Mutations in a minibinder against an Aeromonas RelE/ParE family toxin

The starting design was a 93-residue minibinder that lay with its third and fourth helices against a RelE/ParE family toxin from an Aeromonas type II toxin-antitoxin system. All structures and binding effects described here were inferred by computation, and none was measured.

Target sequence: MSNLKIETANNQVVKCLRDLPEWVGQQFMVELESIASGHQPSMEIEHLTSVGKGVIELKINGRPAYRCVYTTKIEGKIVILHAFKKTKNGPDVHNCDVAKQRLKNL

Starting design: SLEEKYRRKLEEFLQVMRDLGFSEEDTQKARRLTEDFVKEAIGDSEEEIFKKILEALEKIGEIFKKKPEARLKVGRAFFKALSAAWEWLMSLQ

In silico complex, binder last:
């Protein structure tokens, strides 16, 4: 059983993850390692088809809520595109656009 | 100190492994993996440290596969140790 390799799309994603509270980053990274090892997500997810095929959002709900967006577009890899604190109810056009641009640059 | 926090978190992680029935051999492999990451990351930029954290997560996953039912619990303890290590390494800049 081969593990997927976890990567970030660029160095700005590293900063995005670091800017999250420690417990938030912990939850996302442990979840991503588990998924990379072949397990089903344990968090709520959403398929972000507007961003692209194979783009998935991990959700930590609450006030505030947090999101982590990754793609399986590249064979053998999980590529983290974005991570952020949810600041608005409803559609998050800005954060989806950020993820979409990073996806295009892969 | 941040070094003391890191060392405490590392020992807590290894104890979680023992409590969940990982062998002493695998526990010591996990210790070596973690200590090697810290040693190699001294002086690295934030981005280089994070890349090494991702590599450490990949490598530790092979050990965690031996007890997949425990993976989230040991993974959380491992990441707490890596996060403490990251905080300490950044303070050395």

On binder helix 3, Glu46 and Glu47 formed salt bridges with a basic patch made by target Lys15 and Arg18. Binder Phe50 rested against target Thr8, Val14 and Leu17, and binder Leu54 against a target strand. On helix 4, binder Phe79 met the target helix bearing Gly25, Gln26 and Met29, while binder Arg71 hydrogen-bonded to target Ser34. Each round mutated the working design, meaning the best binder so far. Below, residues belong to the binder unless assigned to the target.

1. With Leu54Lys in place, predicted binding was weaker than for the starting design. Leu54 had packed against target Ile6 and Glu7, and the variant could not be placed reliably. A charged side chain probably suited the nonpolar surface of target Ile6 poorly.

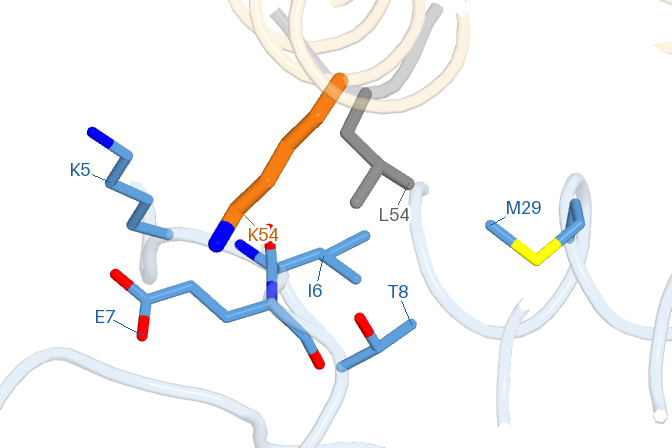
Leu54Lys overlaid on the earlier pose near target Ile6 and Glu7, with the old side chain gray, the new one orange and target residues blue. Dashes in these pictures mark polar contacts in a single prediction; only those that persist from model to model count as bonds in the text.

2. Under Glu58His + Phe79Lys, predicted affinity fell sharply. Glu58 had only grazed target Asn3 and Lys5, whereas Phe79 had covered target Gly25, Gln26 and Met29. No dependable complex emerged. Trading the packed ring for a charge seemed the likelier cause, although neither mutation was tested alone.

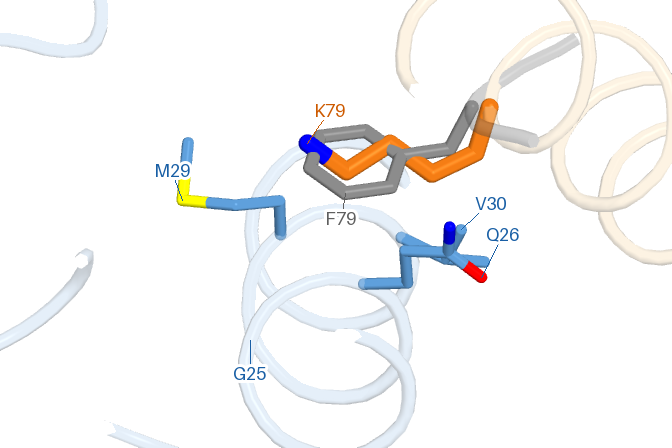
Phe79Lys beside target Gly25, Gln26, Met29 and Val30.

3. Compared with the working design, Phe79Tyr was predicted to bind far better, and it was carried forward. Tyrosine kept the ring's contacts with target Gly25, Gln26 and Met29. Elsewhere, Leu54 left target Glu7, and Glu62 and Lys65 lost their hydrogen bonds to target Asn3. A hydroxyl may have suited this partly polar site, but the contacts did not explain so large a gain.

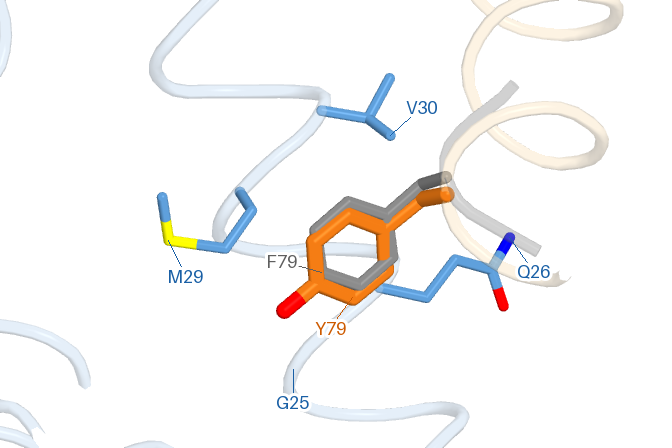
Phe79Tyr beside target Gly25, Gln26, Met29 and Val30.

4. In the presence of Glu58Val, modelled binding appeared greatly diminished. In the working design, Glu58 now formed a salt bridge with target Lys5. Valine instead packed against target Lys5 and Ile6, and Leu54 and Lys65 gained contacts. These additions apparently could not replace the charge pair.

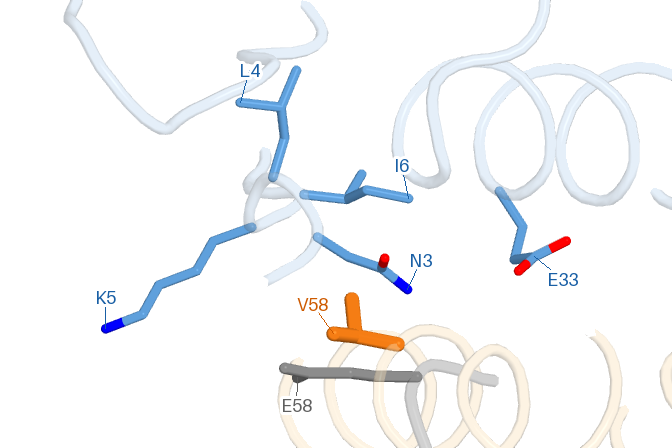
Glu58Val near target Asn3, Lys5 and Ile6.

5. The net result of Phe50Gly + Leu54Val was much poorer predicted binding. Phe50 had been nestled among target Thr8, Val14, Leu17 and Met29, with Leu54 on target Ile6. The variant had no well-defined placement. Both mutations removed nonpolar bulk, and glycine may also have loosened helix 3.

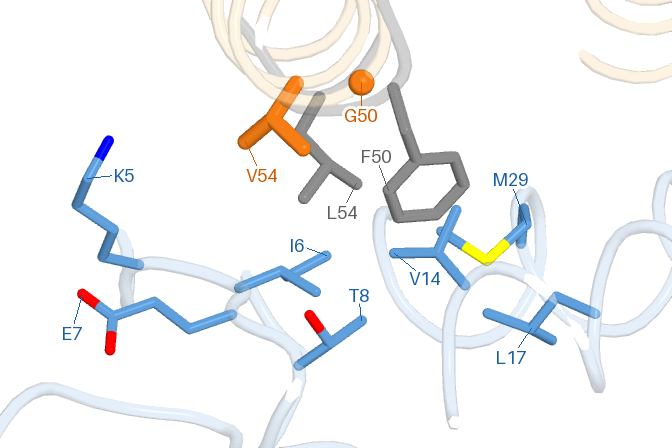
Phe50Gly + Leu54Val overlaid on the earlier pose near target Ile6, Thr8, Val14, Leu17 and Met29.

6. If Leu54Glu + Lys65Phe were made, the prediction indicated, binding would be severely compromised. Leu54 had contacted target Ile6, while Lys65 had scarcely reached target Met1 and Asn3. The new binding geometry was uncertain. As in round 1, a charge at position 54 was a plausible cause, though the phenylalanine may have contributed.

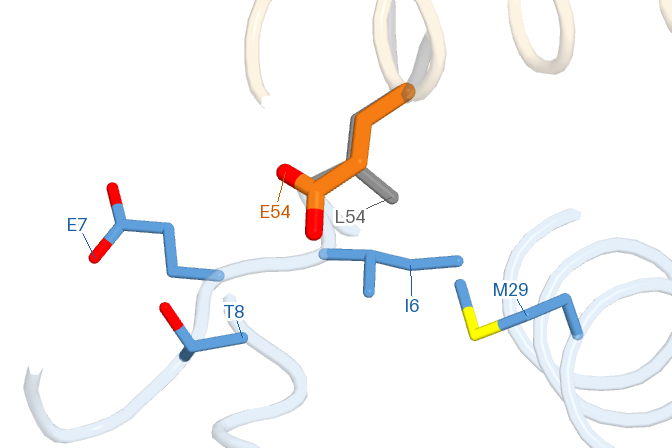
Leu54Glu overlaid on the earlier pose near target Ile6, Glu7 and Thr8.

7. With Lys80Arg + Ser83Pro in place, computed binding was far weaker than for the working design. Lys80 had leaned on target Gln26 and Ser83 on target Glu22, and their replacements could not be located with confidence. Arginine preserved the charge, so disruption of helix 4 by proline seemed the more likely explanation.

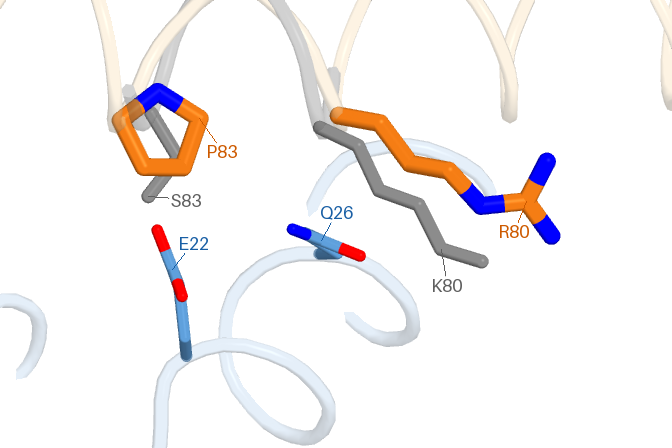
Lys80Arg + Ser83Pro beside target Glu22 and Gln26.

8. Under Arg71Tyr + Tyr79Asn, expected affinity dropped steeply. Arg71 had engaged target Ser34 and His39, and Tyr79 had lain across target Gly25, Gln26 and Met29. No reliable arrangement was found. Asparagine was probably too small and polar to replace the ring, but its effect could not be separated from that of Arg71Tyr.

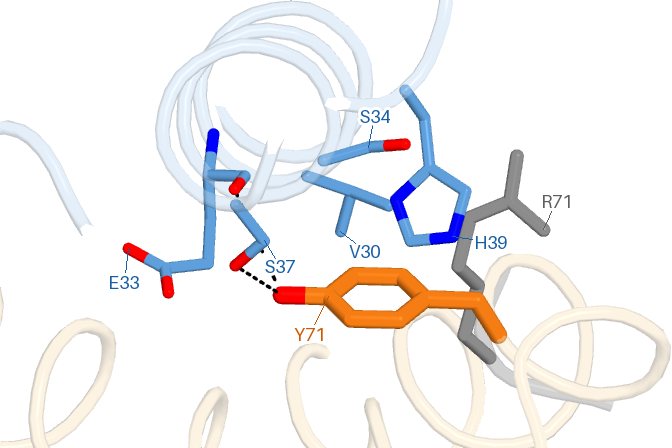
Arg71Tyr near target Ser34, Ser37 and His39.

9. Relative to the working design, Leu72Asn was predicted to bind far worse. Leu72 had only brushed target Val30, Glu31, Ser34 and Ser42, yet the variant lacked a settled pose. Such light contacts did not explain the loss. Asparagine may have disturbed a nonpolar environment or weakened the helix.

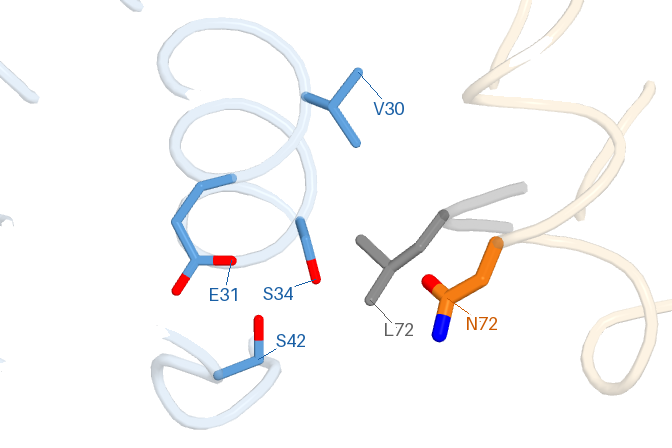
Leu72Asn near target Val30, Glu31, Ser34 and Ser42.

10. In the presence of Lys65Val + Arg71Leu, predicted binding appeared much reduced. Lys65 had been marginal to the interface, whereas Arg71 had hydrogen-bonded to target Ser34 and rested on target His39. The variant's placement was unresolved. Leucine could not supply that bond and valine tends to disfavor helices, so either might have mattered.

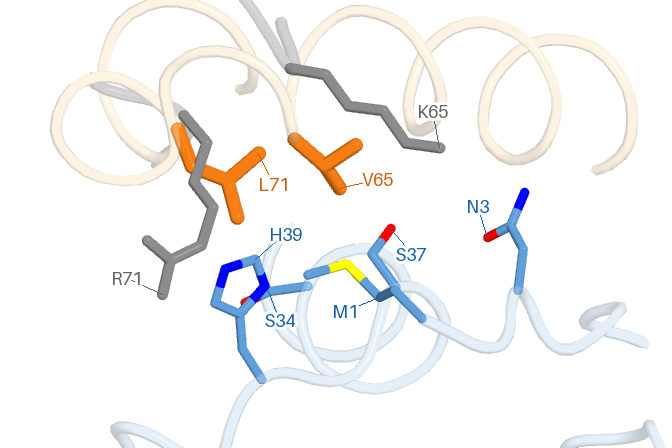
Lys65Val + Arg71Leu near target Asn3, Ser34 and His39.

11. The outcome of Leu72Pro + Lys80Tyr was far poorer modelled binding. Leu72 had sat loosely near target Val30, and Lys80 against target Gln26. No trustworthy contacts could be assigned afterward. Proline, which lacks a backbone amide hydrogen, may have distorted helix 4, although the bulky tyrosine could have shared responsibility.

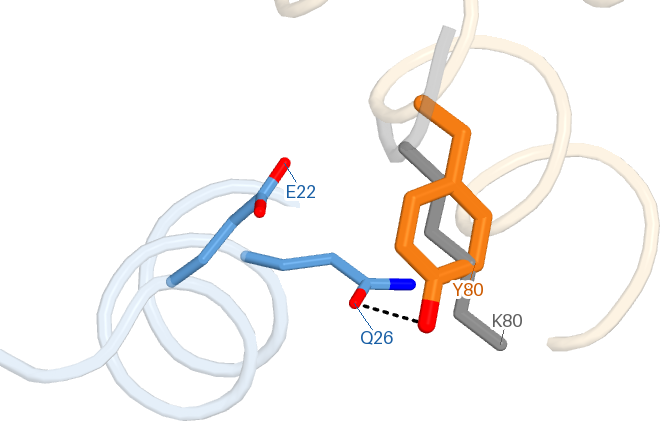
Lys80Tyr beside target Glu22 and Gln26.

12. If Glu58Pro + Tyr79Phe were introduced, binding would be expected to suffer greatly. The pair removed the carboxylate that had paired with target Lys5, put proline into helix 3 and reversed the favorable mutation of round 3. No convincing complex resulted, and each of these changes could have contributed.

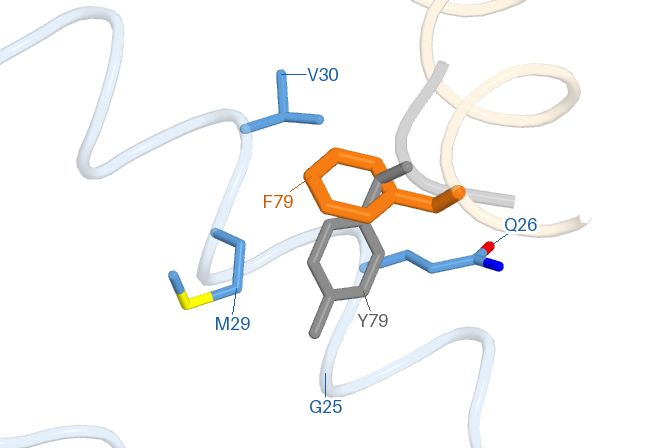
Tyr79Phe beside target Gly25, Gln26 and Met29.

13. With Glu46Asp + Leu72Val in place, predicted binding was weaker than for the working design. Asp46 retained the salt bridge to target Arg18 but lost the glutamate's packing against target Val14. Val72 merely skimmed target Val30, and Leu57 parted from target Met29. Shorter reach at either mutated position may have been responsible.

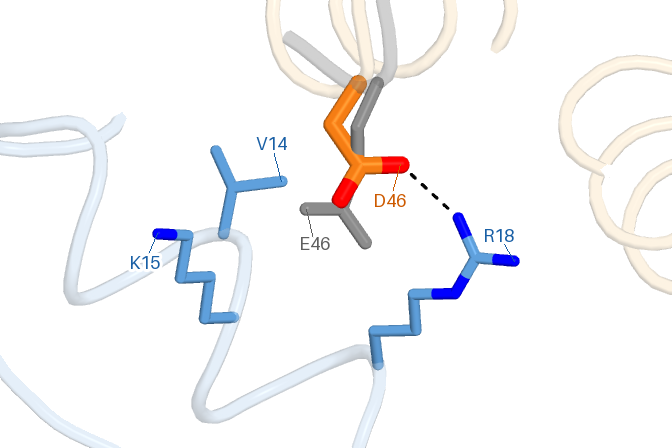
Glu46Asp beside target Val14, Lys15 and Arg18.

14. Under Met90Gln, computed affinity hardly moved, and the mutation was not kept. Methionine had packed against target Arg18, which glutamine only just reached, while Glu62 and Lys65 regained hydrogen bonds to target Asn3. Either these contacts mattered little or their effects cancelled.

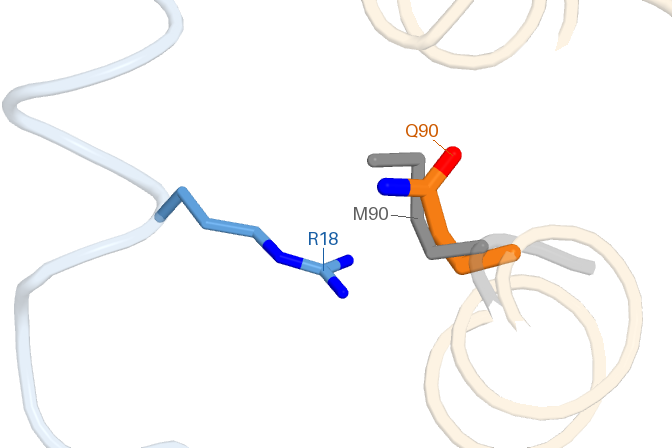
Met90Gln beside target Arg18.

15. Against the working design, Leu72Phe + Ser83Tyr was predicted to bind better, and both mutations were carried forward. Where leucine had made glancing contact, Phe72 packed against target Val30, Ser34 and Ser42. Tyr83, like serine, lay on target Glu22. Helix 3 gained contacts with target Asn3, Lys5 and Glu7, while Phe50, Arg76 and Lys80 lost some packing. Better filling of the space at position 72 was a plausible reason, but neither mutation was isolated.

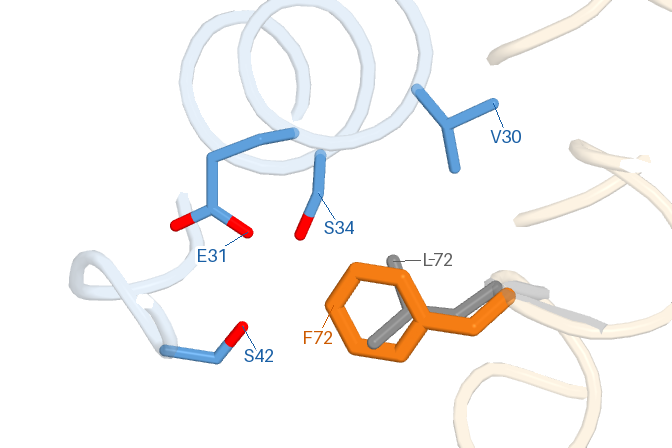
Leu72Phe near target Val30, Glu31, Ser34 and Ser42.

16. In the presence of Leu57Met + Arg76Asp, modelled binding appeared essentially unaffected, and the pair was not retained. Met57 kept leucine's contact with target Met29 and extended to target Val30 and Glu33. Asp76 preserved arginine's packing against target Gln26 and added a hydrogen bond to it. The extra contacts thus brought no net predicted benefit.

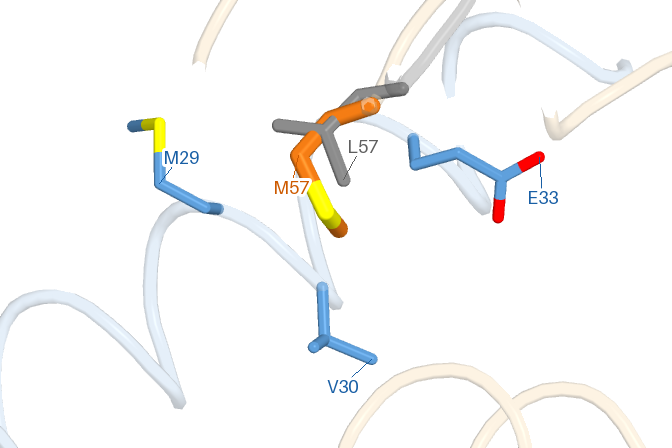
Leu57Met beside target Met29, Val30 and Glu33.

17. The overall effect of Glu47Gln + Phe72Glu was poorer predicted binding. Position 47 stayed against target Asn11, but Glu72 gave up the ring's packing and kept only a faint contact with target Ser42. That loss, perhaps with repulsion from target Glu31, offered an explanation, although neutralizing Glu47 near the basic patch may also have counted.

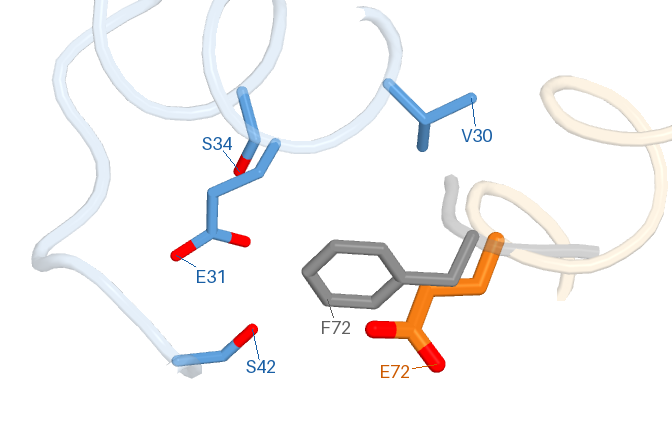
Phe72Glu near target Val30, Glu31, Ser34 and Ser42.

18. If Arg76Leu were made, binding would be expected to weaken. Arginine had packed against target Gln26, whereas leucine only grazed target Gln26, Gln27 and Val30. Tyr79 also shifted from target Gly25 toward target Val30. Together with the tolerance of aspartate in round 16, this suggested that a polar partner for target Gln26 mattered more than positive charge.

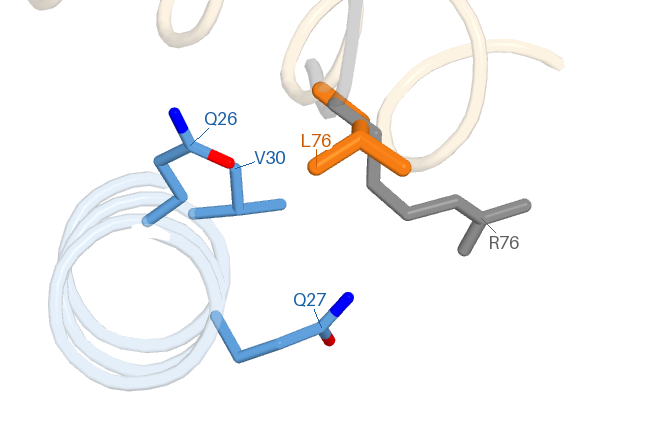
Arg76Leu near target Gln26, Gln27 and Val30.

19. With Arg71Met + Gly75Leu in place, predicted binding was stronger than for the working design, and both mutations were kept. Met71 lost arginine's hydrogen bond but packed against target Ser34 and His39. Leu75 settled onto target Val30, which glycine had hardly touched. Phe50 regained target Met29, while Leu54, Leu57 and Lys65 lost contacts. Added nonpolar coverage probably helped, though the share of each mutation remained unknown.

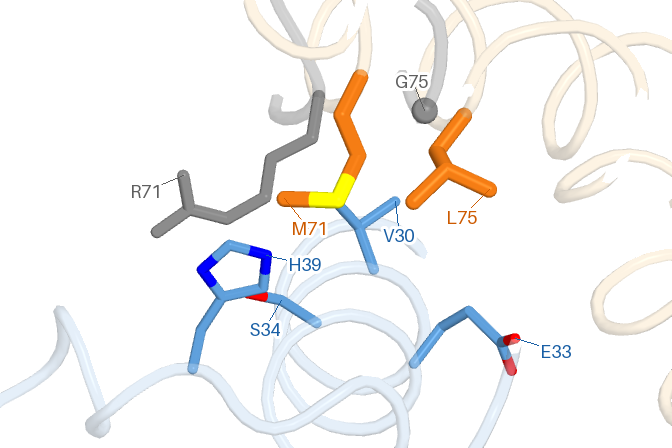
Arg71Met + Gly75Leu near target Val30, Glu33, Ser34 and His39.

The best design overall carried Arg71Met + Leu72Phe + Gly75Leu + Phe79Tyr + Ser83Tyr, all on helix 4. It was predicted to bind far better than the starting design, and its interface was modelled with confidence.

Final design: SLEEKYRRKLEEFLQVMRDLGFSEEDTQKARRLTEDFVKEAIGDSEEEIFKKILEALEKIGEIFKKKPEAMFKVLRAFYKALYAAWEWLMSLQ

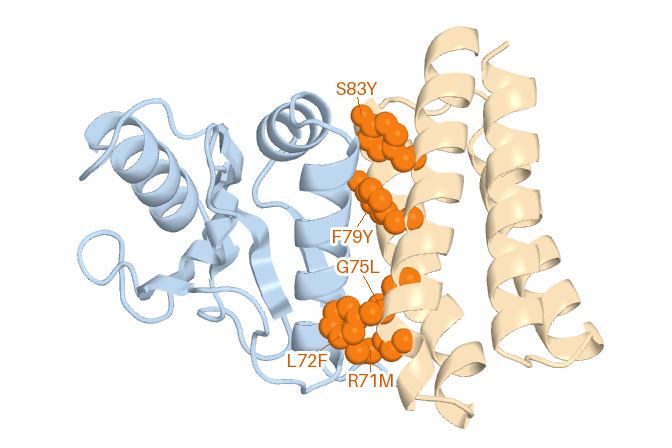
The final complex, with the target pale blue, the binder pale orange and the side chains that differ from the start as orange spheres.

Taken together, the predictions favored large aromatic and nonpolar side chains on helix 4, facing the target helix that bears Glu22 through Ser34. The clearest preference was for tyrosine at position 79, over target Gly25, Gln26 and Met29. Paired mutations also supported Phe72 and Leu75 around target Val30, Met71 against target Ser34 and His39, and Tyr83 by target Glu22. Position 76 appeared to need a polar side chain able to engage target Gln26.

On helix 3, the favored arrangement retained bulky nonpolar residues at positions 50 and 54, flanked by Glu58 paired with target Lys5 and by Glu46 and Glu47 facing the target's Lys15 and Arg18 patch. The predictions argued against a charge at position 54, a polar residue at 72 and loss of the acid at 58. On the less direct evidence of paired mutations, they also disfavored removing the ring at 50 or 79 and placing proline in either binding helix.